# Fitting a nanobody to a DUF3237 family protein

A tyrosine on a helix of the target, a DUF3237 family protein from Lachnospiraceae, lay at the centre of this binding site. The starting nanobody surrounded it with side chains from its framework and its binding loops, CDR1, CDR2 and CDR3. Every structure and outcome described here was predicted by computation, and none was measured.

Target sequence: MKTVELKALEVMEINVECRNIIEIGGNETGYQKVFQITGGDFQGEGIRGRVVPCGADWNIKYGYHGQGYGYILETQDGIHIVIENRGMYPCGQGGETRIWTSPSFFAPTGAYEYLNYGVYAAELHDVREEEGIRVRIVVYRLM

Starting nanobody: DVQLVESGGGLVQPGGSLRLSCAASESDFELYYWAWYRQGPGEQRELVAVILTDDKELYADSVKGRFTISRDNAKNMVYLLMSNLRPEDTAVYYCNRVHAGPWGQGTQVTVSS

Computed backbone of the complex, before any changes:
Amino acid sequence: MKTVELKALEVMEINVECRNIIEIGGNETGYQKVFQITGGDFQGEGIRGRVVPCGADWNIKYGYHGQGYGYILETQDGIHIVIENRGMYPCGQGGETRIWTSPSFFAPTGAYEYLNYGVYAAELHDVREEEGIRVRIVVYRLM
Amino acid sequence: DVQLVESGGGLVQPGGSLRLSCAASESDFELYYWAWYRQGPGEQRELVAVILTDDKELYADSVKGRFTISRDNAKNMVYLLMSNLRPEDTAVYYCNRVHAGPWGQGTQVTVSS
Repeated sequence: MKTVELKALEVMEINVECRNIIEIGGNETGYQKVFQITGGDFQGEGIRGRVVPCGADWNIKYGYHGQGYGYILETQDGIHIVIENRGMYPCGQGGETRIWTSPSFFAPTGAYEYLNYGVYAAELHDVREEEGIRVRIVVYRLM
Repeated sequence: DVQLVESGGGLVQPGGSLRLSCAASESDFELYYWAWYRQGPGEQRELVAVILTDDKELYADSVKGRFTISRDNAKNMVYLLMSNLRPEDTAVYYCNRVHAGPWGQGTQVTVSS
């Protein structure tokens, strides 16, 4: 087994603001929390706007199971795009683990539809704030 | 390394037409999505039109019905036919592969009465 390097392009950086954690709790399939999305912004080459304060982040942990982020981006020209950002990480692991996610887009017919046809990875970074959590997500497209 | 040369800009009256051209030094030209972007004074670059590998054309709402993107794979050229131009179309126009840098110098389009 050997290490390889793949090229990727940075598509956008998304800052999602979350408040109000609702603890669902655990069962045999996992432990769930829900984070209310309250806003945010995003920017990239030829695309920028805000995170619509609608919906929530459905967070599930069960060994390797990650987060399902379903949220809406609104571009500066008023187009709405759904992003679903799933990630996986080992439950109970600590240390220097980077959080990788696998986002996918649903963009309507128009200039942004190309987002639907890529293979993406994203790096997720939590930033704790006084009254909530800001999640910074850097989205890359594989070349 | 890709080199991009945009041309065809100029000064035009409202309602007029222009055809922009982009010469690309890309050996796998036909395998990429190609796009036109524009940047107005003091603004960030924005996406205008995209042509996919199967020649499907995508447009921003602000230009749909007025602009047409096309390409010539034999010549490694991308085109933007602009019609019914408006003052708000004034910008420097750039071509590129989608999500790629570096950028060319662009071509200035100025729409004024």

That tyrosine, target Y114, touched binder Y33, L47, V50, L58, V98 and H99. Nearby, target Y117 met binder Y33 and L52, while salt bridges joined binder K56 to target E113 and binder R45 to target E45. Each variant was built on the running best, initially this starting design, and compared with it. All mutations were in the binder.

## CDR2 and CDR3 along the target helix

The first variant was Y33A/L58F/Y59W. In CDR1, Y33 had rested on target Y114 and Y117. In CDR2, L58 had touched target A111, E113 and Y114, and Y59 had shared a backbone hydrogen bond with target A111. Predicted binding was greatly reduced, and no reliable complex emerged. Removing one ring and enlarging two other side chains may have spoiled the fit, but no single mutation could be blamed.

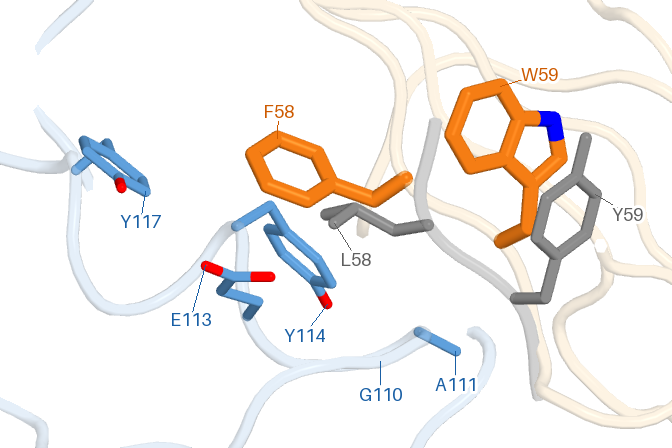
L58F and Y59W are shown with target G110, A111, E113, Y114 and Y117, with old side chains gray, new ones orange and target residues blue. The close-ups each come from a single predicted structure, whose polar contacts are dashed; a bond that most other predictions lack is treated as absent in the text.

L58Y changed only the leucine lying against target A111, E113 and Y114. The modelled interface deteriorated sharply, leaving the nanobody's placement uncertain. A rigid aromatic ring may be too large for this space, which would also fit the result with L58F.

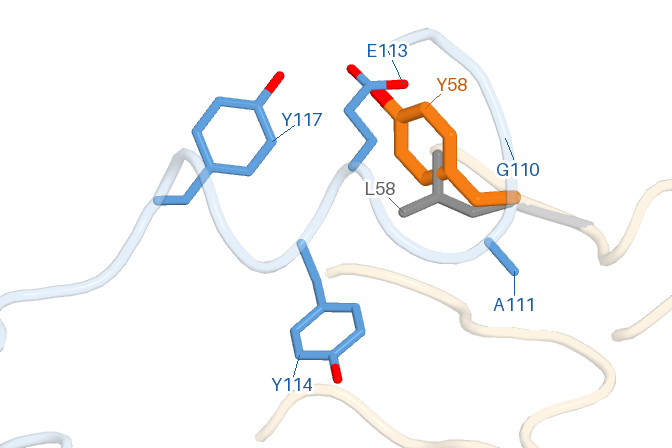
L58Y is laid onto the earlier design's pose beside target G110, A111, E113, Y114 and Y117.

In CDR3, V98Y replaced a valine that touched target Y114. This mutation was expected to reduce affinity substantially. There was no dependable structure to inspect, but crowding was a plausible cause, since tyrosine reaches much farther than valine.

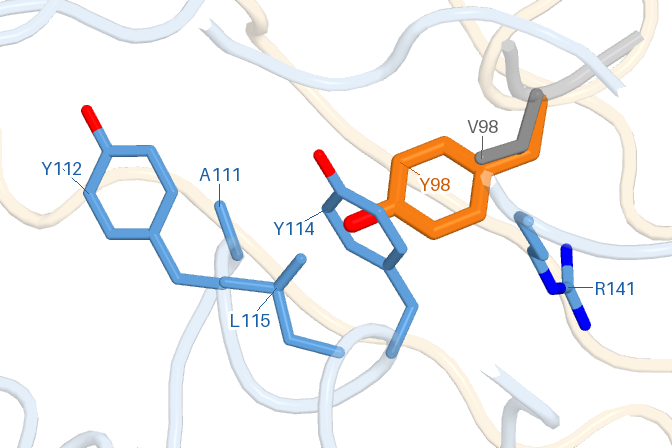
V98Y is overlaid on the earlier design's pose with target A111, Y112, Y114, L115 and R141.

Y59H altered the residue whose backbone bonded to that of target A111. Predicted binding was essentially unchanged, and the starting design remained the running best. Histidine kept the hydrogen bond, probably because a bond between main-chain atoms depends little on the side chain.

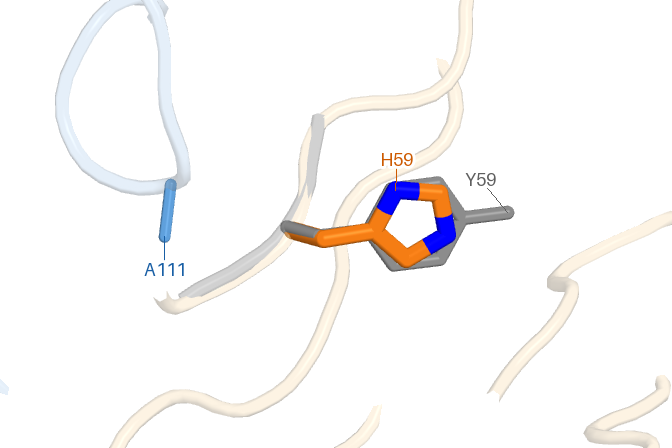
Y59H is shown next to target A111.

## Around target Y114 and Y117

Y33W enlarged the CDR1 ring that lay against target Y114 and Y117. The modelled interface improved greatly, and this variant became the running best. Tryptophan retained both tyrosine contacts and also reached target R141. Elsewhere, binder K56 settled against target Y117, while binder Q44 lost its contact with target R48 and binder R45 its salt bridge with target E45. The broader indole ring probably covered the site more fully, as its flat face suits both aromatic and arginine neighbours.

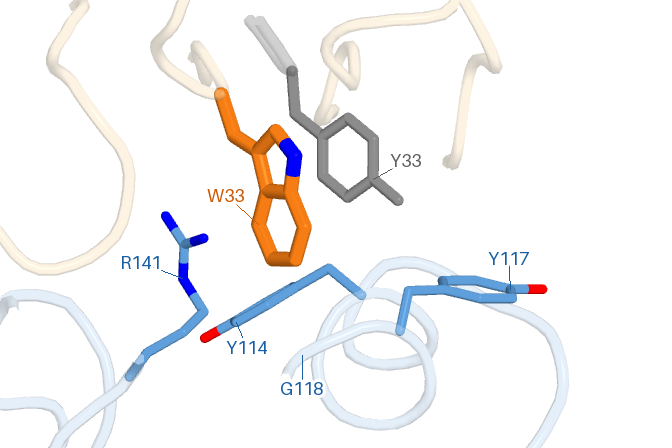
Y33W is shown among target Y114, Y117, G118 and R141.

W33I then put a branched aliphatic residue where tryptophan had touched target Y114, Y117 and R141. Predicted binding fell steeply, with no convincing arrangement of the two proteins, so W33 stayed. Hydrophobicity alone was apparently insufficient, and the position seemed to need a broad ring.

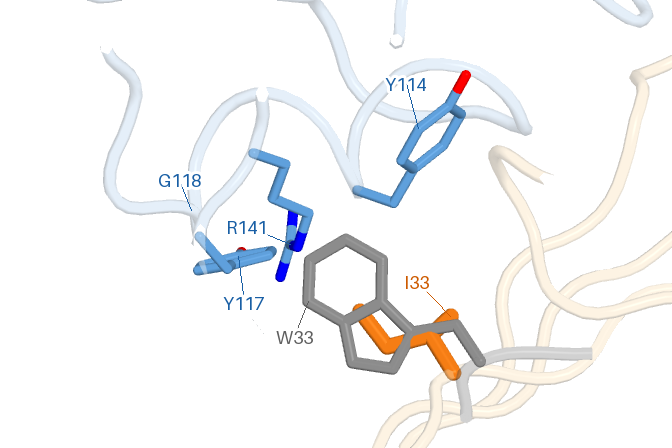
W33I is shown with target Y114, Y117, G118 and R141.

Y32L/L52I/L58I combined changes in CDR1 and CDR2. Binder Y32 had hydrogen-bonded to target K7 and touched target M143, L52 had met target Y117, and L58 had met target E113 and Y114. Predicted binding was reduced, and the variant was set aside.

L32 kept the contact with target M143 but lost the hydrogen bond. Both isoleucines kept their partners, and I58 added target Y117. Binder D28 and A100 gained contacts with target M143 and E45, respectively, but binder Y37 left target G46, L47 left target Y112, and Y59 lost its backbone bond to target A111. These losses may have outweighed the gains, though the mutations' separate effects were unknown.

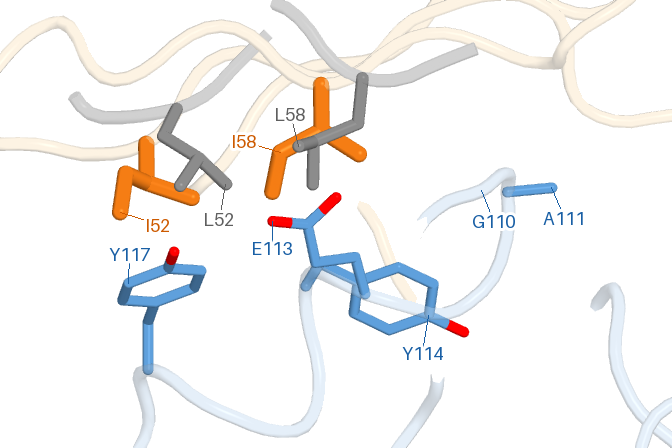
L58I and L52I are shown with target G110, A111, E113, Y114 and Y117.

## The rim of the interface

A100G removed the methyl group from a CDR3 residue that only grazed target E45. Predicted binding improved, and G100 joined W33 in the running best. Glycine made equally slight contact with target E45, so the contacts did not explain the gain. Its greater backbone freedom may have let the loop sit more comfortably.

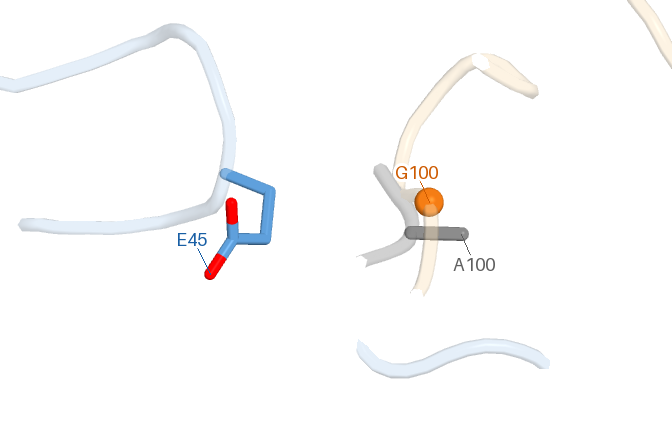
A100G is shown near target E45.

In CDR2, K56H replaced the lysine lying along target Y117. The modelled interface deteriorated. Histidine scarcely reached the tyrosine, suggesting that lysine's long, flexible hydrocarbon stem supplied packing that a shorter ring could not.

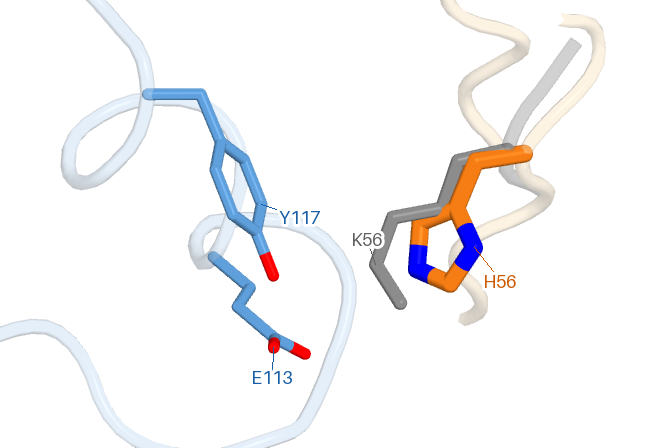
K56H is shown beside target E113 and Y117.

L31F introduced a ring at a CDR1 position in marginal contact with target M143. It was expected to reduce affinity, and leucine was retained. Phenylalanine also only brushed the methionine, so the extra bulk brought no evident packing and the cause of the decline was unclear.

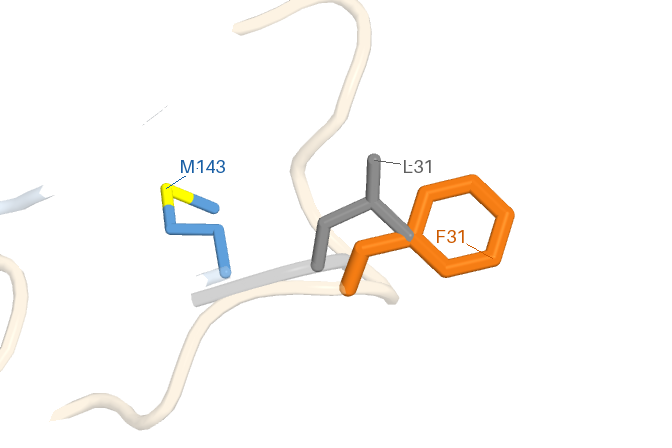
L31F is shown near target M143.

Next door, E30R reversed the charge of a residue with no persistent target contact. The result was a large reduction in predicted binding. Arginine found no steady partner either, leaving no direct explanation. A change in loop shape or longer-range electrostatics was possible, since CDR1 lay near the positively charged target K7 and R141.

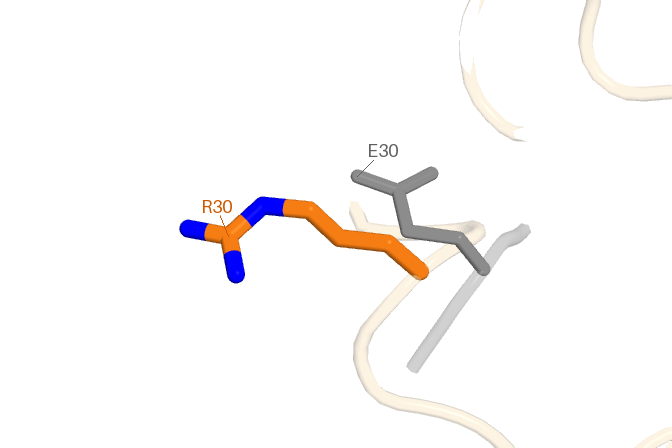
E30R is shown with no target residue close enough to be drawn.

## The loops facing target K7 and R141

D28E/T53D/H99N changed a residue in each CDR. Binder D28 had lightly touched target K7, T53 had lacked a steady partner, and H99 had rested against target L9, V11 and Y114. The modelled interface improved, and all three mutations entered the running best.

E28 formed a salt bridge with target K7, while D53 remained without a regular contact. N99 gave up target L9 and Y114, kept V11, and hydrogen-bonded to target R141, which also gained a bond to the backbone of binder V98. The smaller amide may have helped CDR3 engage the arginine, but this variant could not apportion the credit.

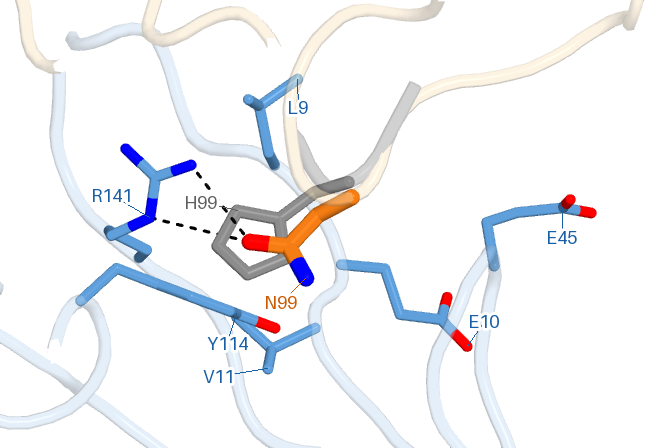
H99N is shown with target L9, E10, V11, E45, Y114 and R141.

## CDR2 against the target tyrosines

V50I added one carbon to a side chain touching target Y114. Predicted binding was reduced. Isoleucine still met the tyrosine, and binder Q44, N99 and W103 gained contacts with target R48, L9 and E45, respectively. However, binder Y32 lost target L9 and binder L47 lost target Y112. Such scattered changes suggested that extra bulk at the centre had shifted the nanobody's seating.

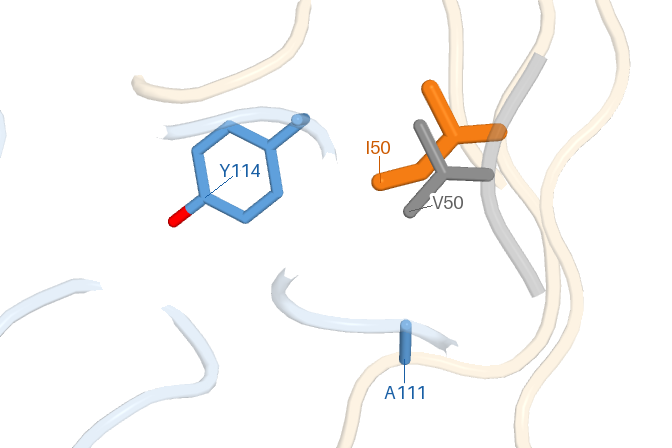
V50I is shown beside target A111 and Y114.

K56P exchanged the lysine resting on target Y117 for proline. The modelled interface deteriorated severely, and the nanobody could not be placed with confidence. Like histidine, proline lacks lysine's reach, and its constrained backbone may also have distorted CDR2.

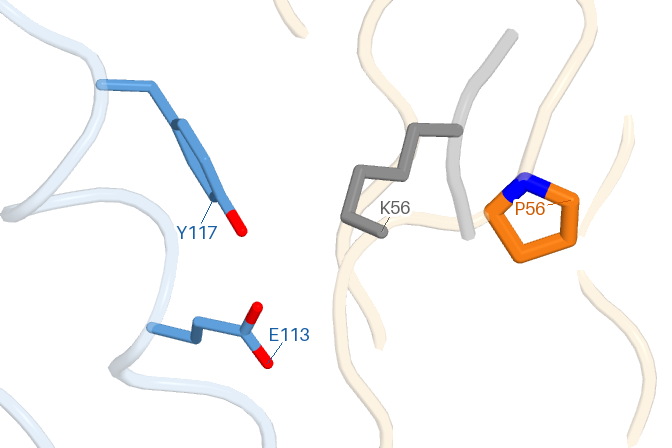
K56P is laid onto the earlier design's pose beside target E113 and Y117.

L52Y replaced another partner of target Y117, this time a leucine. A large loss of affinity was expected, and no trustworthy binding geometry emerged. Tyrosines can pack well together, but there may have been no room for another ring where binder W33 and K56 already met the same target residue.

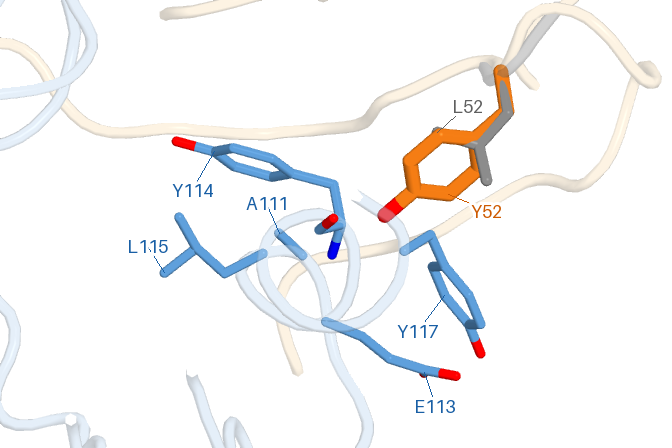
L52Y is overlaid on the earlier design's pose with target A111, E113, Y114, L115 and Y117.

## Across the three binding loops

L31Y/L52I/N99M altered L31, which skimmed target M143, L52, which met target Y117, and N99, which touched target V11 and hydrogen-bonded to target R141. Predicted binding dropped sharply, and the new contacts could not be read reliably. Methionine could hardly replace the amide's hydrogen bond, but a ring at position 31 and L52I had each appeared in unfavourable variants too, so any of the three might have contributed.

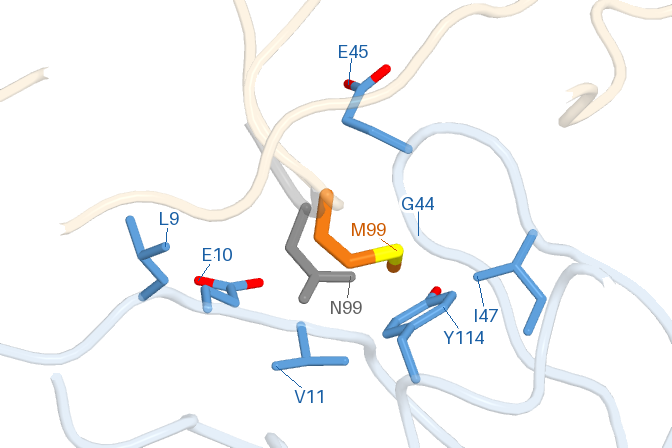
N99M is shown with target L9, E10, V11, G44, E45, I47 and Y114.

E28D restored the shorter acid at the position forming a salt bridge with target K7. Predicted binding stayed about the same, and the running best kept E28. Aspartate now made the salt bridge too. The earlier gain from D28E/T53D/H99N therefore probably owed more to H99N, T53D or both than to glutamate's extra length.

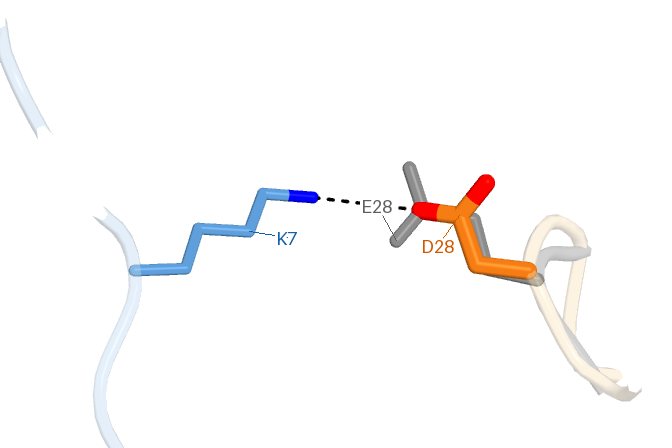
E28D is shown next to target K7.

E28D/W33Y/L58N combined two reversions with a polar residue in CDR2. Binder E28 had paired with target K7, W33 had covered target Y114, Y117 and R141, and L58 had touched target E113 and Y114. The modelled interface deteriorated greatly, and the variant was dropped.

D28 only grazed target K7, Y33 kept target Y114 and R141 but missed Y117, and binder L47 lost target Y114. N58 touched target A111 and E113 and hydrogen-bonded to the backbone of target Y114. That bond apparently did not make up for thinner packing around the tyrosines. As E28D alone had been neutral, W33Y and L58N were the likelier causes.

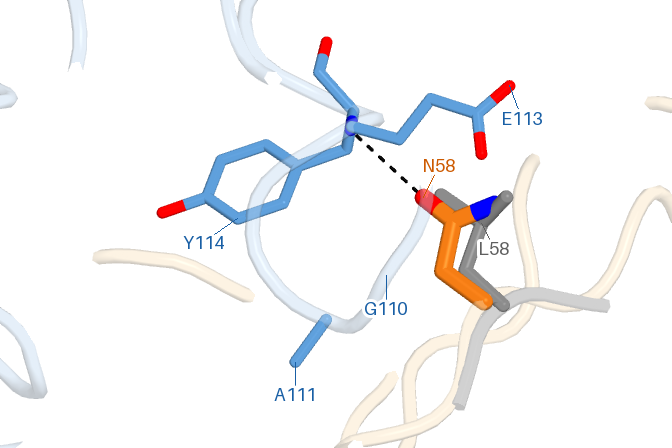
L58N is shown with target G110, A111, E113 and Y114.

## The whole interface

The best design overall carried D28E/Y33W/T53D/H99N/A100G. Its predicted binding was greatly improved over the start, and its interface was modelled with confidence.

Final nanobody: DVQLVESGGGLVQPGGSLRLSCAASESEFELYWWAWYRQGPGEQRELVAVILDDDKELYADSVKGRFTISRDNAKNMVYLLMSNLRPEDTAVYYCNRVNGGPWGQGTQVTVSS

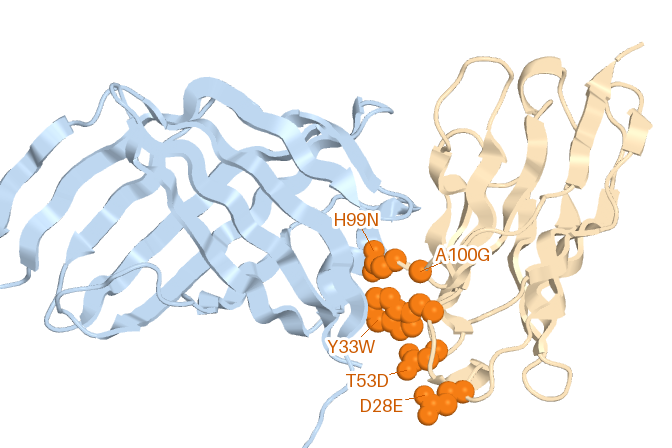
The final complex is shown with the target pale blue, the binder pale orange and the side chains that differ from the start as orange spheres.

Above all, the predictions favoured close packing around target Y114 and Y117. Tryptophan at binder position 33, which also reached target R141, gave the clearest single gain. Around it, the preferred design kept the aliphatic residues L47, V50, L52, L58 and V98, along with the long side chain of K56. Position 59 bonded through its backbone and accepted either tyrosine or histidine.

Toward the edges, the predictions favoured glycine at binder position 100 and accepted either acid at 28, opposite target K7. Asparagine at 99 offered a hydrogen bond to target R141, although its benefit was never separated from that of D53. The predictions argued against aromatic rings at 31, 52, 58 and 98, extra bulk at 50, a smaller residue at 33, histidine or proline at 56, and arginine at 30.